# Fitting a nanobody to a Blumeria methyltransferase

The surface this nanobody covers on a CmcJ-like methyltransferase from Blumeria combines strands and helices. The strands mix aromatic and acidic side chains, while the helices offer an acidic stretch and a basic one, each with hydrophobic residues among the charges.

Target sequence: MAAALTSTFYFMKKDPLHLVEKPYELNYEPQVGQPRTNMTISPVKDLSVTDIRNSKSKYSFEKNGFEVVNIDSPLTHAEYDDETKVIEVYFSKVAEVLKKFLGAERVQVFDYMVCSREMLHVPDVRADTTPQQTRKLIERMNFNEAETLLKKRHQYINVWKPLRGPVEEWPLALCDPSSVEKSDYIARDYVEVDSYIETYHLYQRPSQKWYYLSNQTEQEAWVFLQSDSKPDSKMGVPHCSIPVRQNREHKGMLRESIEVRVLAFYDEEQT

Starting nanobody: QVQLQESGGGLVQPGGSLRLSCAASGTNVSYTHFGWYRQAPGKERELVASIGFYARTRYAESVEGRFTISRDNVKNTLYLQMNSLKPEDTAMYYCRDNFTSSWGQGTQVTVSS

Structure prediction before any mutation:
Amino acid sequence: MAAALTSTFYFMKKDPLHLVEKPYELNYEPQVGQPRTNMTISPVKDLSVTDIRNSKSKYSFEKNGFEVVNIDSPLTHAEYDDETKVIEVYFSKVAEVLKKFLGAERVQVFDYMVCSREMLHVPDVRADTTPQQTRKLIERMNFNEAETLLKKRHQYINVWKPLRGPVEEWPLALCDPSSVEKSDYIARDYVEVDSYIETYHLYQRPSQKWYYLSNQTEQEAWVFLQSDSKPDSKMGVPHCSIPVRQNREHKGMLRESIEVRVLAFYDEEQT
Amino acid sequence: QVQLQESGGGLVQPGGSLRLSCAASGTNVSYTHFGWYRQAPGKERELVASIGFYARTRYAESVEGRFTISRDNVKNTLYLQMNSLKPEDTAMYYCRDNFTSSWGQGTQVTVSS
Repeated sequence: MAAALTSTFYFMKKDPLHLVEKPYELNYEPQVGQPRTNMTISPVKDLSVTDIRNSKSKYSFEKNGFEVVNIDSPLTHAEYDDETKVIEVYFSKVAEVLKKFLGAERVQVFDYMVCSREMLHVPDVRADTTPQQTRKLIERMNFNEAETLLKKRHQYINVWKPLRGPVEEWPLALCDPSSVEKSDYIARDYVEVDSYIETYHLYQRPSQKWYYLSNQTEQEAWVFLQSDSKPDSKMGVPHCSIPVRQNREHKGMLRESIEVRVLAFYDEEQT
Repeated sequence: QVQLQESGGGLVQPGGSLRLSCAASGTNVSYTHFGWYRQAPGKERELVASIGFYARTRYAESVEGRFTISRDNVKNTLYLQMNSLKPEDTAMYYCRDNFTSSWGQGTQVTVSS
């Protein structure tokens, strides 16, 4: 019997308002009386999360949309505070590993985030892009090649790893997209002053299967799919950080991690 | 191909302010990671401020609280507001698309009495 824990997950609550107003969240200070969001996020307690520490070989990027990949850190822990080194060294390392791992023609890193222990653990269950948003990203990065690249198979992929292990609090949990009904992926806008990013939040359904890697080390990275242009491909892998016996009196004992976001392109054309 | 053009540099007295601009083409300032860098004579180029996806910003310790990085998605332009300028801020300032490693030509900032 595989090892598991139970935890609380935070899902979008169904609301009749969303029949007439698209879900959104503002990334700016709203005026008094203007809601920052029209979504309600509600906890779902006692959900089972399968630990794959002793069963990593049963899960693969091709089958499940996620995989644990070894990435030997090219930087010391302290060097991750140096943005120039992250961009020039870590991005190159990730691109090298992913290009070989995926068999991709080209891997393009386009974003990263370092989460320290004072930085918010992100409990909302989400996927970071929609197919439309991914096409917009490719176009808006203003590659002269945008028309050509959009005709090729492409993927939006996240790479997440701890900066220091083992991870004991707020591990990343991933959902197998094959266990999620497409109708439970709810498009929402993350709105800036004059632009927006479309992502998914999710409704909860008991059939959804959740996974994590216990005691994840700084050499162990999650590689997980957020979109794939191939017809009938997997939906984005839902993910969130989950509380593991949270104790507010131990503030400052949270994990540290880096997440990198990547576009991968393949030689094959998409129709 | 990414092209970046800085402007707004000049001569200013200590305690003064300047706003640098970086007009971008071939890339979109909202969808990648940009930085302002500076290079004083005889020194290595150093990161001053950066702004990434979701408008997350970072600052060098020497400028935090005095400089503000921002962007205008409509004009496709990156900005650096520099307040309370000091002689040690004297340098050539460059914008960079960190994702493609593309650099602008630079704009000179000189802080002297």

All the structures here are generated by a model, and the effects on binding are predicted from them rather than measured. Residues are numbered sequentially along each chain, not by an antibody scheme. Each mutant is made from the best design so far and compared with it.

1. What does R96P do in CDR3, where the binder's arginine forms a salt bridge with target E88? It is predicted to weaken binding greatly, and R96 stays. The mutant cannot be placed reliably on the target. Proline gives up the charge pair and restricts the backbone, and either could be responsible.

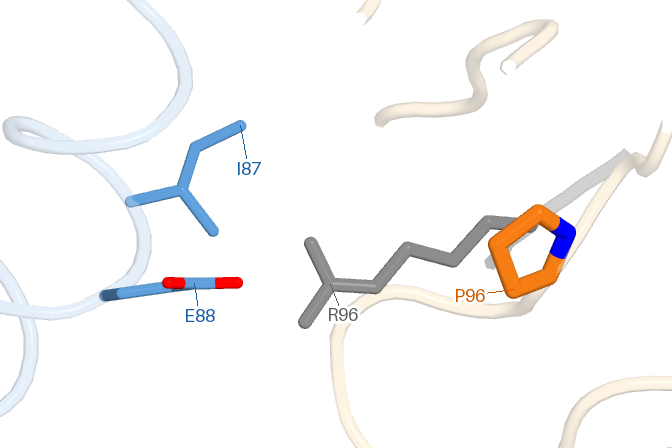
R96P is overlaid on the earlier pose near target I87 and E88, with the old side chain gray, the new one orange and target residues blue. Here and below, any dashes link polar atoms that lie close in one sampled model; the text goes by what most predictions agree on, which may be fewer bonds.

2. How does Y54I fare in CDR2, where the tyrosine rests against target Y190 and I197? Predicted binding is reduced, so the tyrosine is kept. The new contacts are uncertain, but a short, branched isoleucine probably cannot cover those residues as a broad ring does.

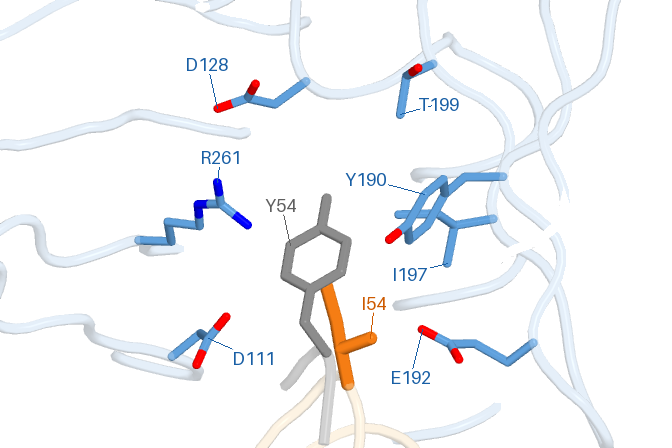
Y54I is shown with target residues including Y190, E192, I197 and R261.

3. What happens with T32Y, at a CDR1 position that has no steady contact with the target? The mutant ranks worse and is dropped. No dependable complex emerges to explain why, though the large ring may disturb the shape of the loop.

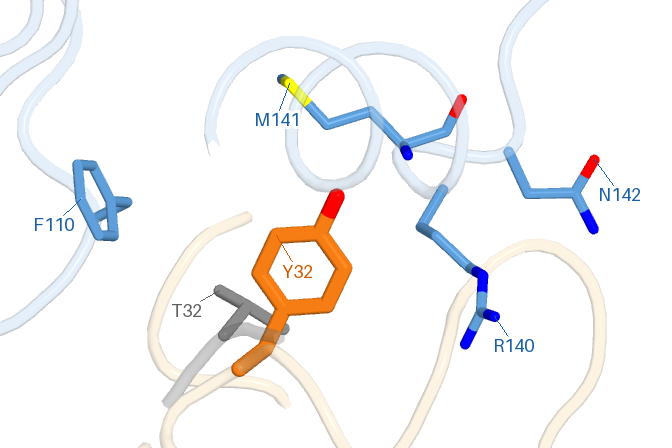
T32Y is shown with target F110, R140, M141 and N142.

4. What comes of T27Y/S50K/F53K? In CDR1, T27 only grazes target R140 and M141. In CDR2, S50 hydrogen-bonds to target E83, and F53 lies against target D111, L137 and I197. Computed binding goes down sharply, and none of the replacements is kept. The binder's placement is uncertain. Putting a charge where a ring meets hydrophobic residues is a plausible cost, but the three effects cannot be separated.

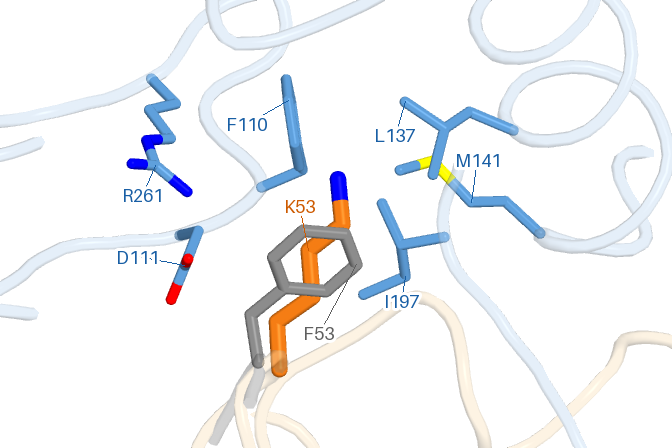
F53K is overlaid on the earlier pose among target residues including D111, L137 and I197.

5. How does S50I/R56K/F99H compare? Besides S50 and its bond to target E83, this changes CDR2's R56, which pairs with target D111, hydrogen-bonds to the Y112 backbone and touches M113. CDR3's F99 covers target Q108, V109, F110 and M141. The mutant ranks far worse, leaving the starting design in place. It has no trustworthy bound arrangement. Lost hydrogen bonds and a more polar ring at binder position 99 might both contribute.

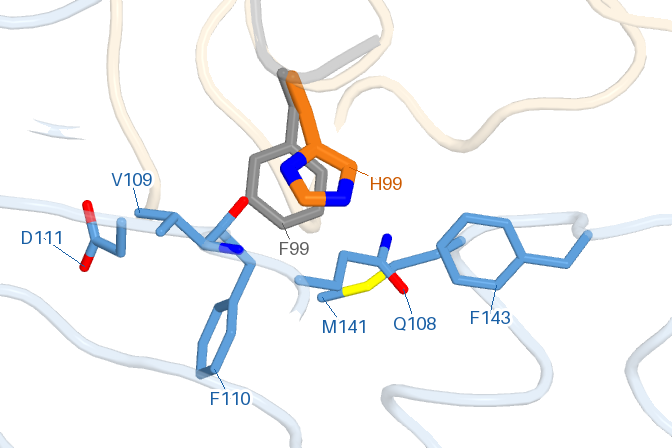
F99H is overlaid on the earlier pose near target Q108, V109, F110 and M141.

6. What does N28S change in CDR1, where the asparagine leans on target R140? Predicted binding is improved, making this the best design so far. Serine keeps that contact and adds a backbone-to-backbone hydrogen bond with R140, perhaps because a smaller side chain lets the loop settle closer. Elsewhere, binder F99 leaves target Q108 and gains F91 and D111.

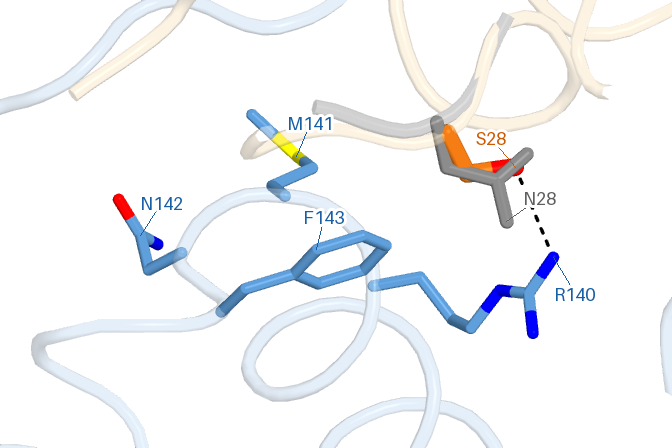
N28S is shown with target R140, M141, N142 and F143.

7. What follows from N98R in CDR3, where the asparagine touches target I87? It is predicted to weaken binding substantially and is discarded. The contacts cannot be read with confidence, but arginine's charge may be poorly suited to the hydrophobic surface around I87.

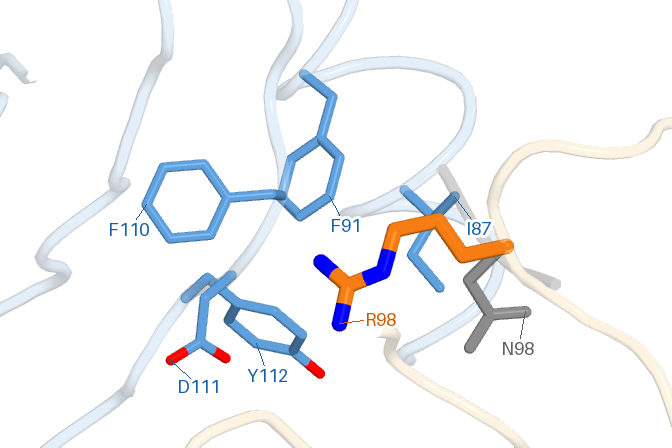
N98R is shown with target residues including I87, F91 and Y112.

8. How does G52L play out in CDR2, where the glycine makes no consistent target contact? Computed binding goes down, and the glycine stays. Leucine does reach target Y112, and binder Y31 and H33 gain contacts, while binder F99 trades target F91 and D111 for Q108. The contacts give no clear explanation, although a nonpolar side chain may be a poor neighbor for the target's acidic E83 and D111.

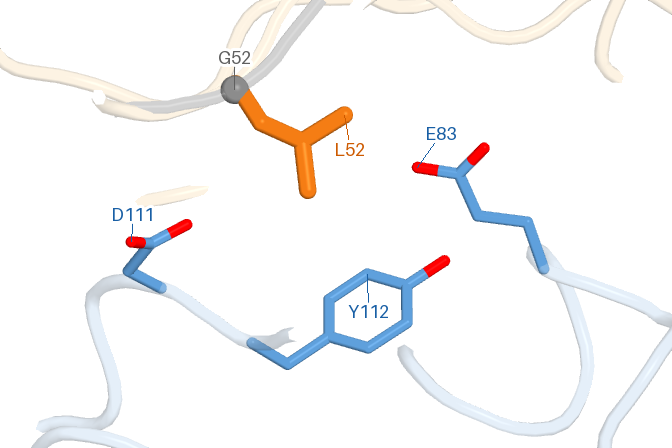
G52L is shown with target E83, D111 and Y112.

9. What is the effect of A55S in CDR2, where the alanine just brushes target E192? This mutant ranks better and is carried forward. Serine hydrogen-bonds to E192, while binder R71 loses its salt bridge to the same residue. The added hydroxyl seems to give that carboxylate a well-placed partner with little extra bulk.

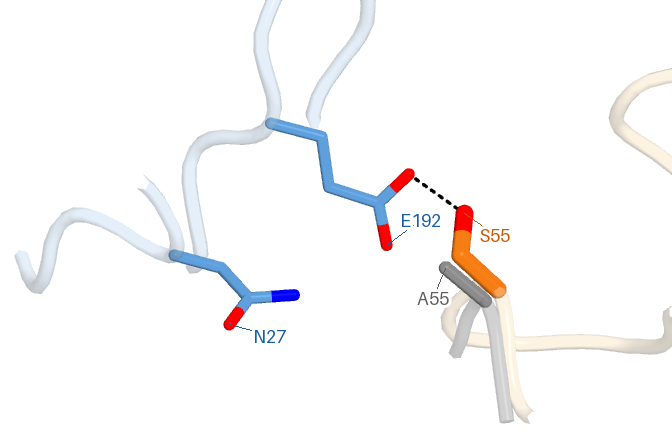
A55S is shown with target N27 and E192.

10. What happens when H33I/G52R/F99L alters all three CDRs? Binder H33 hydrogen-bonds to target E83 and touches Y112, G52 has no steady partner, and F99 sits against target F91, V109, F110 and D111. The combination is predicted to strengthen binding and becomes the best design so far. I33 nestles against target I87, F91 and Y112. R52 forms salt bridges with target E83 and D111, lies against Y112 and hydrogen-bonds to its backbone, while L99 retains only target F110. Binder Y54 also gains a hydrogen bond to target R261, and binder S28 loses its hold on target R140. Matching hydrophobic and acidic patches at once probably helps, but no single replacement can take the credit.

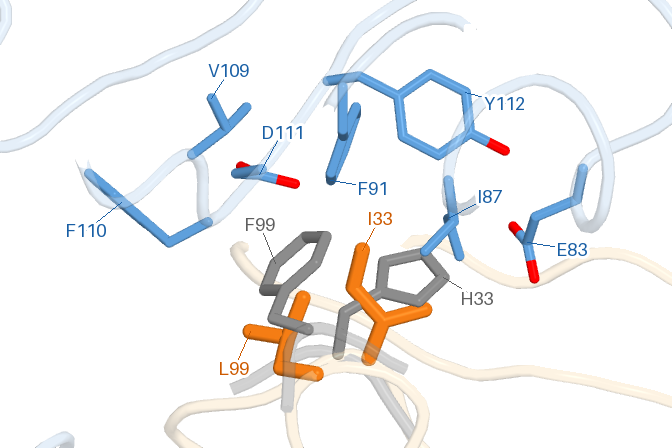
H33I and F99L are shown with target residues including I87, F91, F110 and Y112.

11. Where does S50Y/R52K/L99F lead? Binder S50 bonds to target E83, R52 bridges target E83 and D111, and L99 touches target F110. Predicted binding is greatly reduced, and the mutant is set aside. The model finds no convincing way to seat it. Since earlier designs accommodate F99, crowding by the bulky Y50 is a reasonable suspicion, though it is not tested alone.

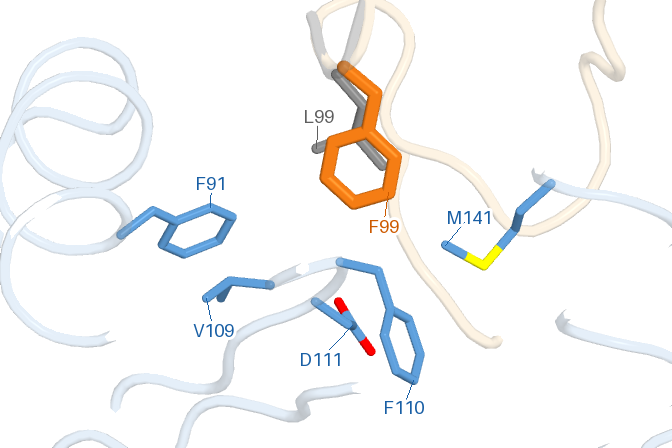
L99F is overlaid on the earlier pose near target F91, V109, F110 and D111.

12. What does R52K do alone, replacing the arginine that engages target E83, D111 and Y112? Predicted binding is essentially unchanged, so R52 stays. Lysine still lies against Y112 but lacks the salt bridges and the backbone hydrogen bond, and binder Y54 loses its bond to target R261. Those bonds apparently matter less than they seem to. A long, positive side chain near the acids may be enough, which would also fit the result with leucine.

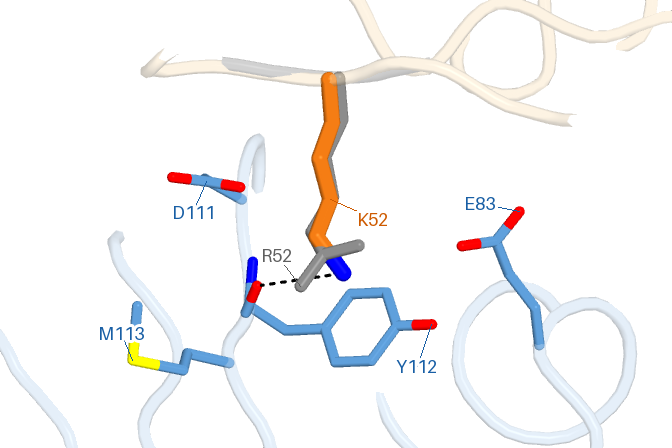
R52K is shown with target E83, D111, Y112 and M113.

13. How does N98M fare at the CDR3 position beside target I87? Computed binding goes up, and the replacement is kept. Methionine contacts both E83 and I87 on the target. New hydrogen bonds also join binder Y37 to target T84, the binder's Y54 backbone to target E192, and binder R58 to target Y112. Given the result with arginine in an earlier design, this site seems to welcome a long side chain if it is uncharged.

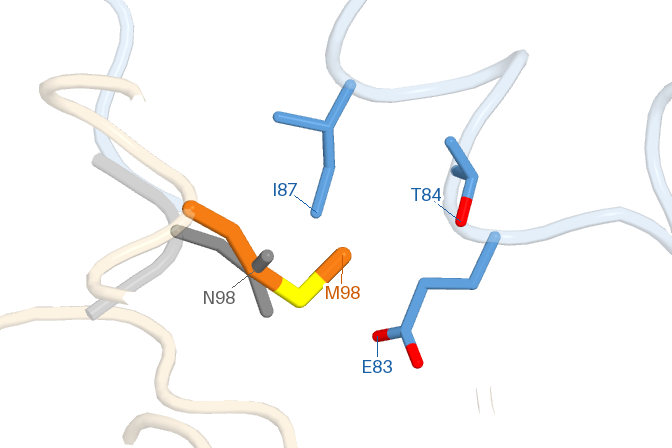
N98M is shown with target E83, T84 and I87.

14. What about S28D in CDR1, where the serine now only skims target R140 and F143? The mutant ranks about the same, and the serine remains. Aspartate forms a salt bridge with R140 and touches F143, but the cost of stripping water from the charges may cancel the gain.

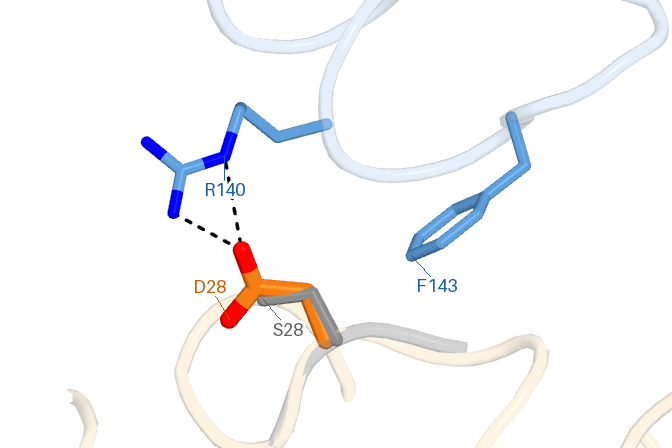
S28D is shown with target R140 and F143.

The best design overall carries N28S/H33I/G52R/A55S/N98M/F99L. It ranks far better than the starting nanobody, and its interface is predicted with confidence.

Final nanobody: QVQLQESGGGLVQPGGSLRLSCAASGTSVSYTIFGWYRQAPGKERELVASIRFYSRTRYAESVEGRFTISRDNVKNTLYLQMNSLKPEDTAMYYCRDMLTSSWGQGTQVTVSS

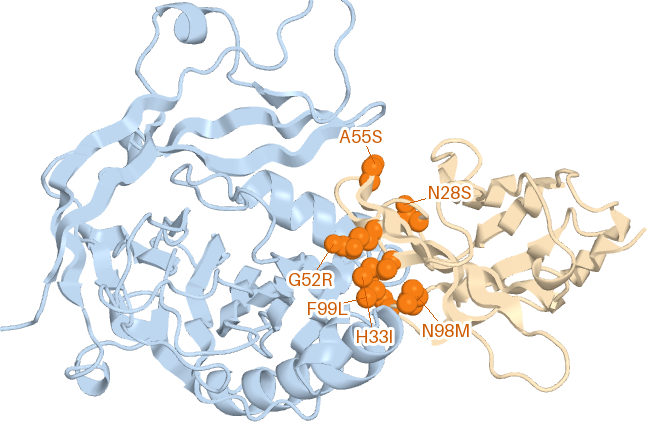
The final complex is shown with the target pale blue, the binder pale orange and the side chains that differ from the start as orange spheres.

Against this target, the predictions favor hydrophobic side chains at binder positions 33, 98 and 99, which together cover target I87, F91, F110 and Y112. Binder Y31 and F53 lay aromatic rings over target L137 and M141, and tyrosine is preferred to isoleucine at position 54, against target Y190 and I197.

The target's acids are best met by polar partners in these models: a long, positive side chain at binder position 52 near target E83 and D111, arginine at 96 for target E88, and serines at 50 and 55 for target E83 and E192, respectively. At position 28, serine and aspartate serve about equally.

The predictions argue against proline at binder position 96, arginine at 98, leucine at 52 and tyrosine at 32. Every mutant that enlarges S50 also ranks far worse, although that change always comes with other replacements.